The target is a HigA family addiction module antitoxin from an unclassified Caballeronia, possibly just one domain of it.

Target sequence: MQTHPARTPGTALKDLLEKNQLKQSEAAKKLEISEALLSLMIKDKARITTDMAVKIERVIGGSADQLVYPQLVADLAKAREAA

Starting antibody Fv, numbered sequentially along each chain (its residues are tagged HC for heavy or LC for light, and the target's are untagged): VH: DVQLQESGPSLVKPSQTLSLTCSVTGDVSERSGWSWIRKFPGNRLEYMGYVWYAGVTFYNPSLKSRISITRDTSKNQYYLDLNSVTTEDTATYYCANESLEYWGQGTLVTVSA VL: DIVLTQSPATLSVTPGNSVSLSCRASQSINDYLHWYQQKSHESPRLLIKYARILQSGIPSRFSGSGSGTDFTLSINSVETEDFGMYFCQQSITLPLTFGGGTKLEIK

Folding the sequences together gives this model.
Amino acid sequence: MQTHPARTPGTALKDLLEKNQLKQSEAAKKLEISEALLSLMIKDKARITTDMAVKIERVIGGSADQLVYPQLVADLAKAREAA
Amino acid sequence: DVQLQESGPSLVKPSQTLSLTCSVTGDVSERSGWSWIRKFPGNRLEYMGYVWYAGVTFYNPSLKSRISITRDTSKNQYYLDLNSVTTEDTATYYCANESLEYWGQGTLVTVSA
Amino acid sequence: DIVLTQSPATLSVTPGNSVSLSCRASQSINDYLHWYQQKSHESPRLLIKYARILQSGIPSRFSGSGSGTDFTLSINSVETEDFGMYFCQQSITLPLTFGGGTKLEIK
Repeated sequence: MQTHPARTPGTALKDLLEKNQLKQSEAAKKLEISEALLSLMIKDKARITTDMAVKIERVIGGSADQLVYPQLVADLAKAREAA
Repeated sequence: DVQLQESGPSLVKPSQTLSLTCSVTGDVSERSGWSWIRKFPGNRLEYMGYVWYAGVTFYNPSLKSRISITRDTSKNQYYLDLNSVTTEDTATYYCANESLEYWGQGTLVTVSA
Repeated sequence: DIVLTQSPATLSVTPGNSVSLSCRASQSINDYLHWYQQKSHESPRLLIKYARILQSGIPSRFSGSGSGTDFTLSINSVETEDFGMYFCQQSITLPLTFGGGTKLEIK
């Protein structure tokens, strides 16, 4: 497992949609979420929960790990800083 | 969309620290990631590294720990420090987002006595 | 580090003709290969993501193909504004790396 992520979760999600030729409106419908929430996730303004990441992987494709692993690396860094 | 602009000195003396600022405007988040890239004379591009949320960084090992990339998210500014420069560090320096989709205009830094 | 080898180093073409630019990776990078154009005194401009995904605002005469280690950027009916440098870039591993570039120039 690579300790340095190459993409943020939002960028990875954006690229996944482009690879599948999906507009945000189409992807939001498939995932049964609002377009607003999807837009926030793509912009790195909302977290992608593990449940959502697995849903994205199942419904659209890609790897849930690539969406949530960067968040874990950052969360640990922040927690260590506070300790 | 995102706009980036590099700023800093255009001339630095050998052994000094090269310090540049990337100012970012547009649709950004404190969870966004920002990269520095440089282009040497002769058109060789080198990825220098990034800074991301919670201060997570990656630095190209080729820079041998001379590099530091930091951020001030309250100002949407991101900083490159390159220590102990030599004439071989003369290049055009670019900032970009982490996926290298949006780039600044670049700033030429000459290292000369 | 993953080395990207671009060929040819220089490609001279008469406007209206078609060209292909090559990028070869030192190991498999799947489809994590991106193409950039850089004209004199400009920053790089992203043309194609993931080997074949044409970016918004890029003319349809540009296309990309390949996977694994061998990738091609094709320009059908080259126009005068297409002259400049072209770089490939891989994103499968850090550090991100670029090819040495192909200069496209008027014949």

All structures and effects on binding come from computer prediction, not from measurement.

Problem: HC Val28 grazes Lys45, and HC Ala54 packs against Lys78. Is HC V28Q + HC A54M predicted to bind more strongly or more weakly than the starting design?

Solution: More weakly. HC Met54 still meets Lys78, but HC Gln28 makes no lasting contact. Nearby, HC Asp27 loses its Lys45 salt bridge and HC Ser29 its hydrogen bond to Asp44, which may explain the drop.

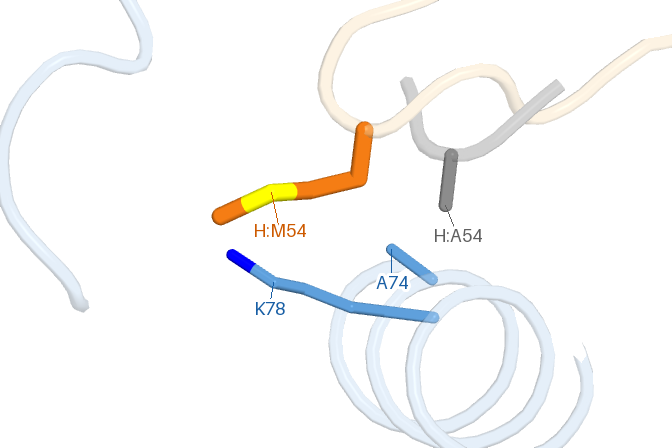
HC A54M beside Ala74 and Lys78, with the old side chain gray, the new one orange and target residues blue. Here and below, any dashes link polar atoms that lie close in one sampled model; only those that persist from model to model count as bonds in the text.

Problem: HC Tyr50 hydrogen-bonds to the Pro5 backbone, and HC Phe58 rests on His4. What is the predicted consequence of HC Y50W + HC F58Y?

Solution: Binding is about unchanged, and the edits are dropped. HC Trp50 keeps the bond and adds packing on Pro5 and Ala6, while HC Tyr58 stays on His4. Swapping one aromatic for another seems tolerated here.

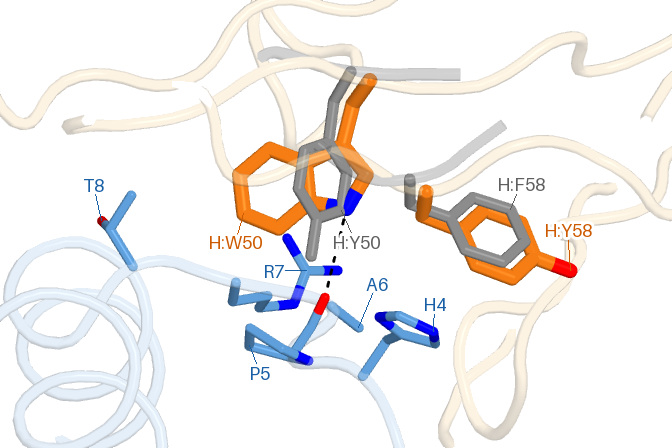
HC Y50W + HC F58Y beside target residues His4 to Thr8.

Problem: HC Glu30 has no steady contact with the target. Could you tell me whether HC E30S loses or gains predicted affinity?

Solution: It gains, and becomes the running best. HC Ser30 only brushes Lys43, but HC Ser32 now packs against and hydrogen-bonds to Asp44, while HC Asp27 loses its salt bridges. Removing a negative charge may let the loop settle against acidic Asp44.

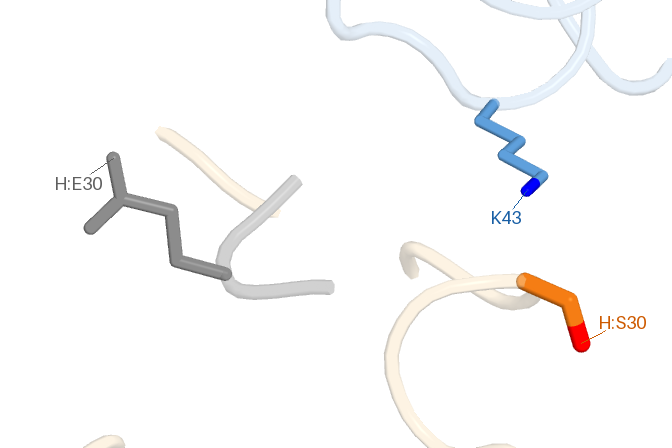
Overlay showing HC E30S near Lys43.

Problem: HC Phe58 lies on His4, and LC Ile53 on Glu18 and Lys19. Does HC F58M + LC I53V weaken predicted binding?

Solution: Yes, greatly. HC Met58 still reaches His4, but the shorter LC Val53 leaves Lys19 and hardly meets Glu18. Either the missing ring or the reduced packing could be responsible.

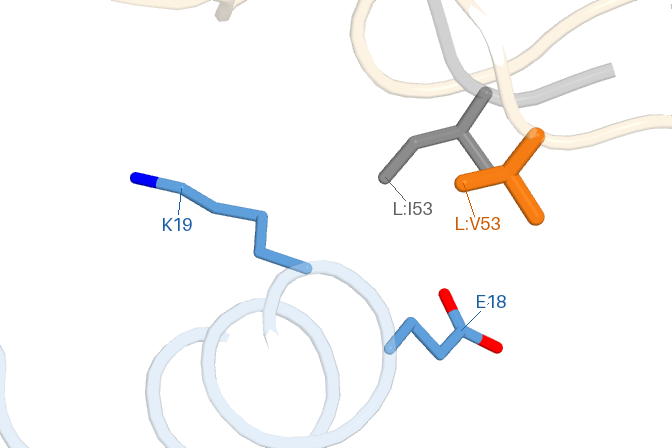
LC I53V beside Glu18 and Lys19.

Problem: LC Tyr50 hydrogen-bonds to Asp15 and packs against it and Lys19, while LC Leu94 covers His4 and Ala6. Is LC Y50K + LC L94V predicted to be beneficial, detrimental or neutral?

Solution: Highly detrimental, with no reliable bound structure. Lysine might suit Asp15, but it plausibly repels Lys19 and lacks a ring's packing surface. The shorter valine may also contribute.

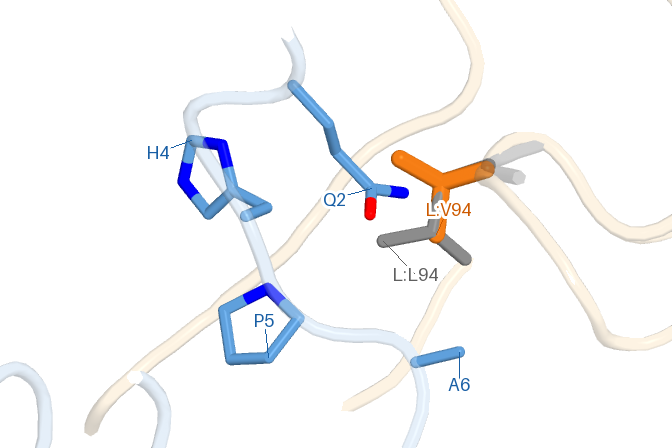
Overlay showing LC L94V near His4 and Ala6.

Problem: HC Tyr53 packs on Thr8 and Asp44, and LC Lys49 forms salt bridges with Asp15 and Glu18. LC Tyr50 contacts Asp15 and Lys19, and LC Leu96 grazes Ala6. Is HC Y53N + LC K49R + LC Y50R + LC L96I a stronger or weaker predicted binder than the running best?

Solution: Far weaker, and its placement is uncertain. Losing both tyrosine rings is a plausible cause, though no edit can be singled out.

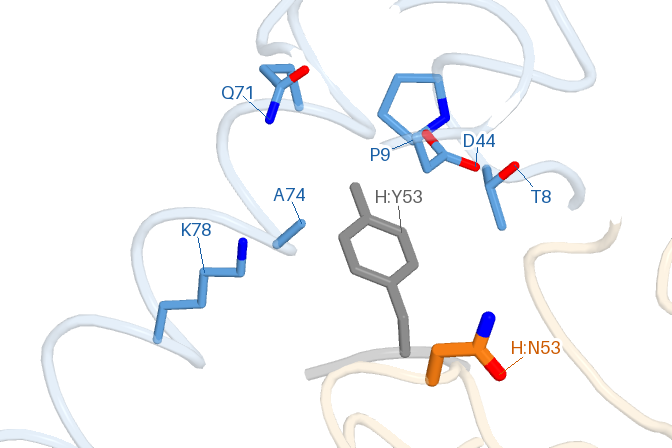
Overlay showing HC Y53N near Thr8 and Asp44.

Problem: LC Tyr32 hydrogen-bonds to Gln66. What does LC Y32E do to modelled binding?

Solution: Essentially nothing, so it is set aside. LC Glu32 forms a salt bridge with Arg7 instead, and HC Asp27 regains its bridges while HC Ser32 leaves Asp44. These exchanges may cancel out.

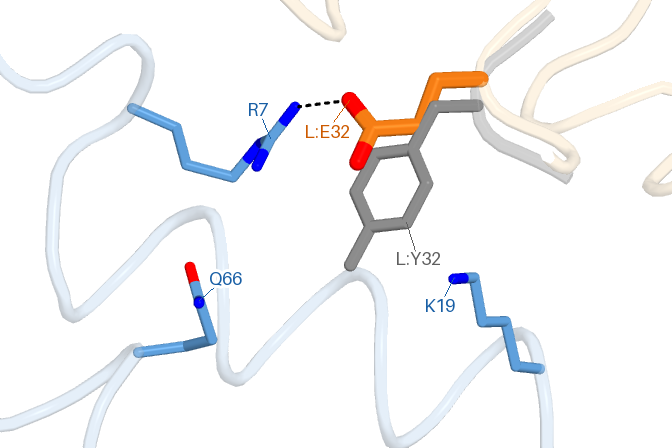
LC Y32E with Arg7, Lys19 and Gln66.

Problem: LC Leu94 packs against His4 and Ala6. Could you say whether LC L94S loses or gains predicted affinity?

Solution: It loses affinity. LC Ser94 keeps His4 but not Ala6, suggesting that a small polar side chain covers too little of this patch.

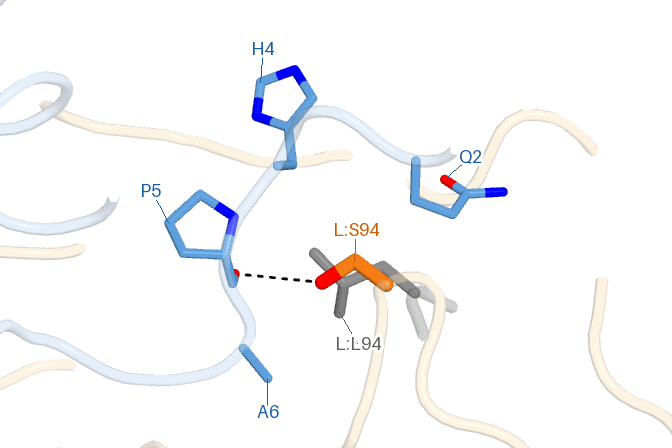
LC L94S beside His4 and Ala6.

Problem: HC Tyr53 rests on Thr8 and Asp44, and LC Ile53 on Glu18 and Lys19. Does HC Y53M + LC I53H make a weaker predicted binder?

Solution: Yes, much weaker. HC Met53 finds no stable contact, LC His53 moves to Gln21, and HC Glu98 lets go of Thr8. Both edits give up their original packing, so either could be the cause.

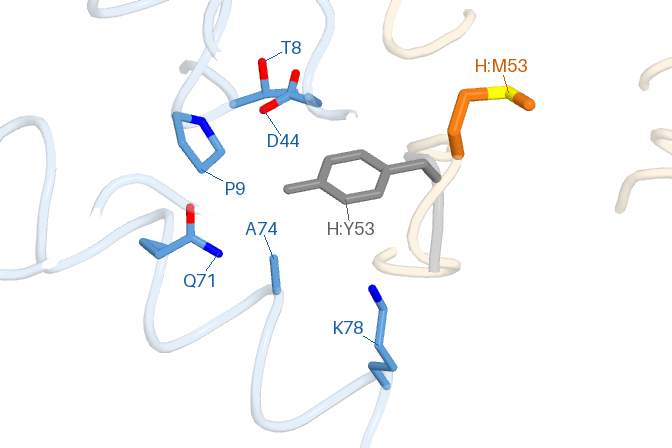
HC Y53M near Thr8 and Asp44.

Problem: LC Lys49, a framework residue near Lys14, pairs with Asp15 and Glu18. Which label fits the prediction for LC K49W: beneficial, detrimental or neutral?

Solution: Severely detrimental, and the complex cannot be modelled with confidence. Bulky, uncharged tryptophan cannot form the salt bridges, which apparently outweigh any repulsion from Lys14.

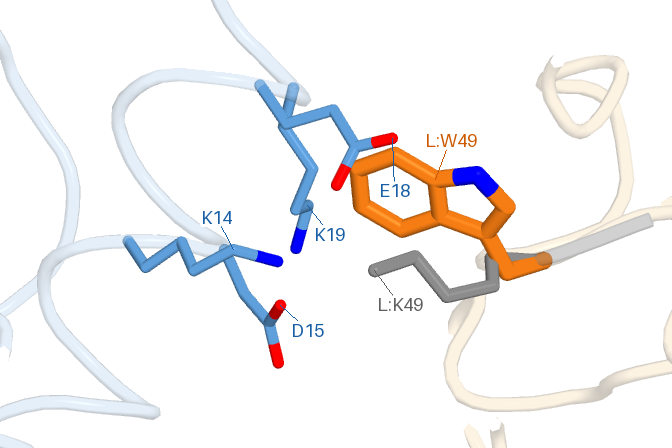
Overlay showing LC K49W near Lys14, Asp15 and Glu18.

Problem: HC Tyr50 bonds to the Pro5 backbone, and LC Leu94 lies against His4 and Ala6. Is HC Y50G + LC L94Y expected to bind more strongly or more weakly than the running best?

Solution: Much more weakly. LC Tyr94 preserves both contacts, but HC Gly50 has no side chain to reach Pro5. HC Val56 also leaves Val73, and HC Glu98 leaves Thr8. The glycine is the likelier cause, though it is not tested alone.

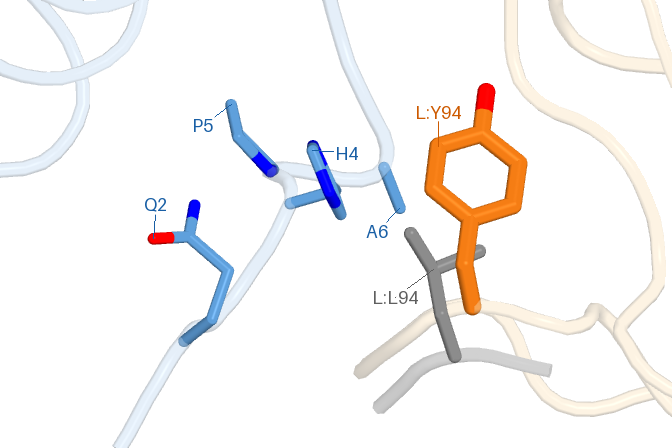
LC L94Y beside His4 and Ala6.

Problem: HC Val56 touches Val73, and HC Phe58 touches His4. LC Tyr50 meets Asp15 and Lys19, and LC Ile53 meets Glu18 and Lys19. What consequence is predicted for HC V56G + HC F58S + LC Y50R + LC I53L?

Solution: Binding becomes far weaker, with no dependable docking position. Stripping hydrophobic surface from both chains while placing a positive charge near Lys19 probably costs too much at once.

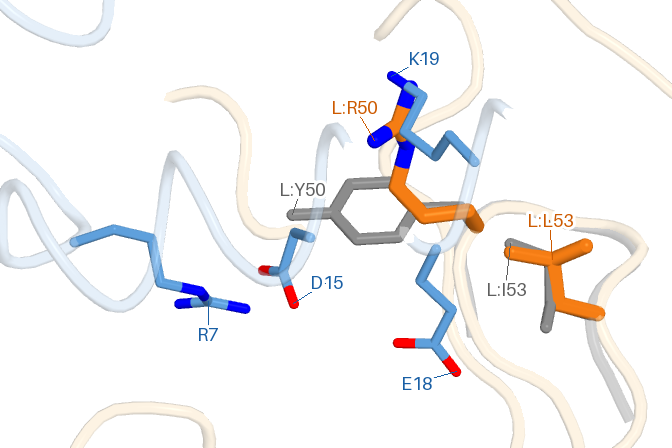
Overlay showing LC Y50R + LC I53L near Asp15, Glu18 and Lys19.

Problem: HC Ser32 hydrogen-bonds to Thr8 and Asp44, and HC Glu98 to Thr11 and the Thr8 backbone. Can you tell me whether HC S32A + HC E98Q loses or gains computed affinity?

Solution: It loses a great deal. HC Ala32 has no hydroxyl and falls out of contact, while HC Gln98 turns to the Pro5 backbone. The original hydrogen bonds appear important, although their shares cannot be separated.

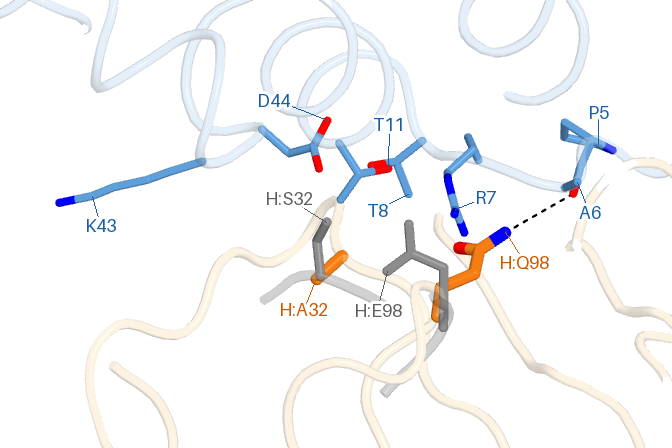
HC S32A + HC E98Q with Pro5, Thr8, Thr11 and Asp44.

Problem: HC Phe58 packs against His4. Does HC F58P weaken modelled binding?

Solution: Yes, sharply. HC Pro58 makes no steady contact, and HC Ser32 loses Asp44. Proline removes the aromatic ring and may also distort the backbone.

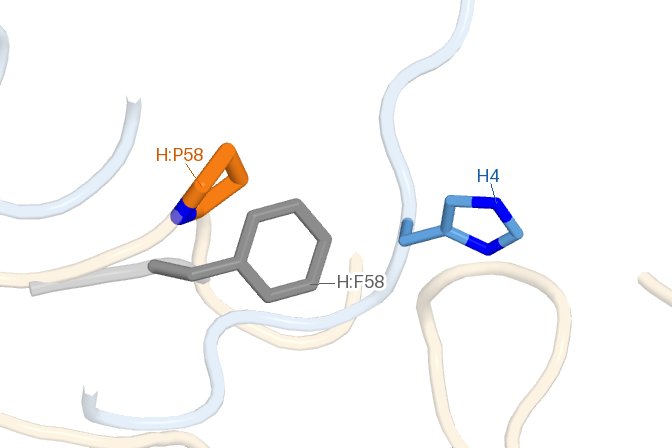
HC F58P near His4.

Problem: HC Tyr50 holds the Pro5 backbone, and HC Tyr53 lies on Thr8 and Asp44. Would the prediction class HC Y50N + HC Y53R as beneficial, detrimental or neutral?

Solution: Strongly detrimental. HC Asn50 merely skims His4, and HC Arg53 bonds to the Lys43 backbone. HC Glu98 loses Thr8 and HC Ser99 loses Arg7, suggesting that one or both rings help seat this target loop.

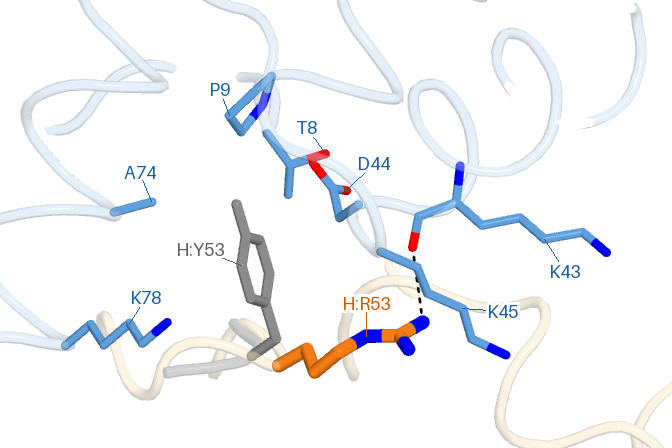
HC Y53R with Thr8, Lys43 and Asp44.

Problem: HC Ser29 brushes Lys43 and Lys45, and HC Glu98 bonds to and packs on Thr8 and Thr11. Is HC S29E + HC E98D a stronger or weaker predicted binder than the running best?

Solution: Stronger, and both edits carry forward. HC Asp98 keeps the hydrogen bonds, while HC Glu29 still only brushes the lysines. HC Ser32 trades its Asp44 bond for the Lys43 backbone, and HC Glu101 loses its Lys14 salt bridge. A shorter acid may fit better, or the added charge may suit the lysines, but the contacts do not settle it.

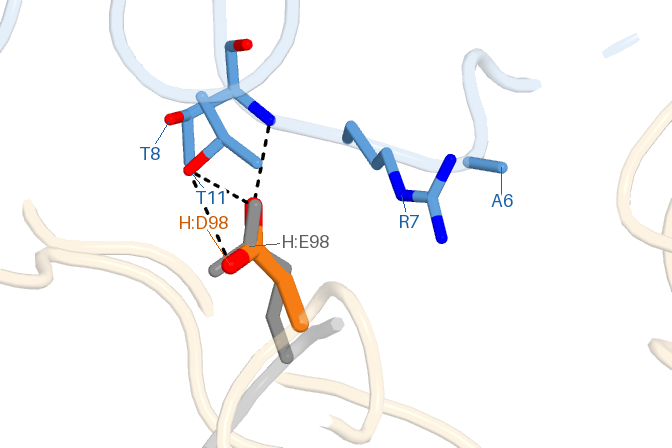
HC E98D beside Thr8 and Thr11.

Problem: HC Arg31 presses against the like-charged Lys14, and HC Gly33 grazes Thr8. HC Ser99 packs on Arg7, and LC Tyr32 bonds to Gln66. How does HC R31Y + HC G33A + HC S99N + LC Y32E affect predicted binding?

Solution: Binding strengthens, and all four edits are kept. HC Asn99 hydrogen-bonds to Asp15 and LC Glu32 pairs with Arg7, while HC Tyr31 and HC Ala33 make only glancing contact. HC Glu101 regains Lys14 and HC Ser32 regains Asp44, though HC Asp98 loses its Thr8 bond. Less repulsion at Lys14 may help, but no edit earns individual credit, and LC Y32E alone was neutral earlier.

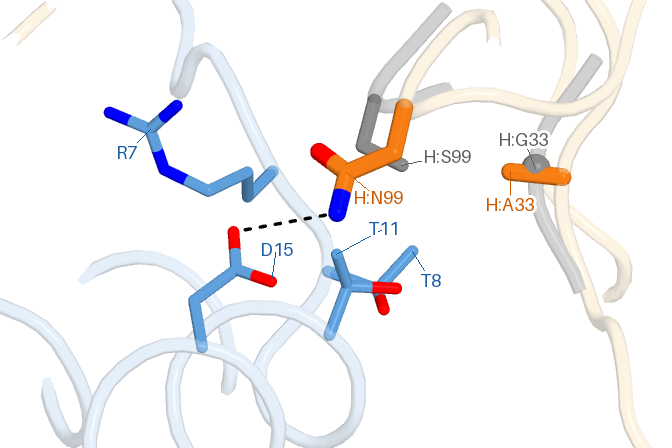
HC G33A + HC S99N with Arg7, Thr8, Thr11 and Asp15.

Problem: LC Leu94 covers His4 and Ala6. Could you tell me whether LC L94M loses or gains predicted affinity?

Solution: Neither, so leucine stays. LC Met94 keeps both contacts, probably because it is similarly sized and hydrophobic.

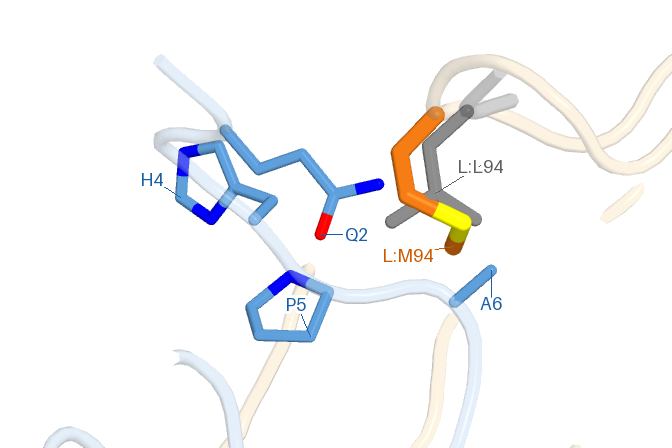
LC L94M beside His4 and Ala6.

The best design carries HC S29E + HC E30S + HC R31Y + HC G33A + HC E98D + HC S99N + LC Y32E. It has a confidently modelled interface and is predicted to bind far better than the starting design.

Final sequence: VH: DVQLQESGPSLVKPSQTLSLTCSVTGDVESYSAWSWIRKFPGNRLEYMGYVWYAGVTFYNPSLKSRISITRDTSKNQYYLDLNSVTTEDTATYYCANDNLEYWGQGTLVTVSA VL: DIVLTQSPATLSVTPGNSVSLSCRASQSINDELHWYQQKSHESPRLLIKYARILQSGIPSRFSGSGSGTDFTLSINSVETEDFGMYFCQQSITLPLTFGGGTKLEIK

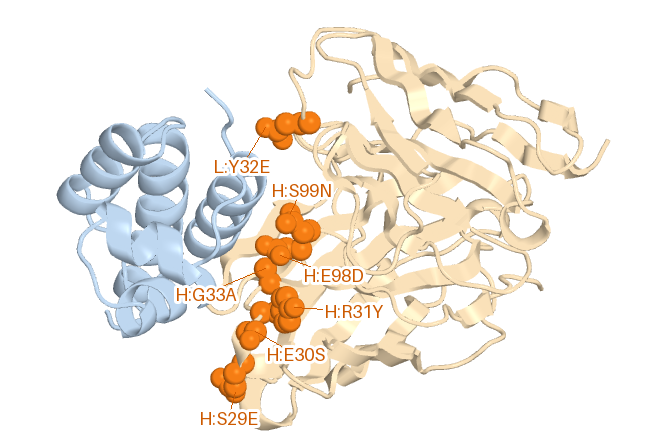
The whole final complex, with the target pale blue, the binder pale orange and the changed side chains as orange spheres.

Against the target's N-terminal loop, the predictions favor aromatics at HC 50 and HC 58 and a hydrophobic residue such as leucine or methionine at LC 94. The unedited HC Trp52 spans this loop and Pro70, Val73 and Ala74, with HC Val56 also on Val73. Asp44 is best served by HC Ser32 and HC Tyr53.

Along the helix from Thr11 to Lys19, they favor matched polar partners: an acid at HC 98 for Thr11, HC Asn99 for Asp15, HC Glu101 for Lys14, LC Lys49 for Asp15 and Glu18, and LC Asp31 for Lys19. LC Tyr50 and LC Ile53 supply the packing, and LC Glu32 offers an apparently optional salt bridge to nearby Arg7.

Though often drawn from combined edits, the predictions argue against replacing the rings at HC 50, HC 53, HC 58 or LC 50 with non-aromatic residues, shrinking LC 94, removing the charge at LC 49 or HC 98, and putting a positive charge at LC 50.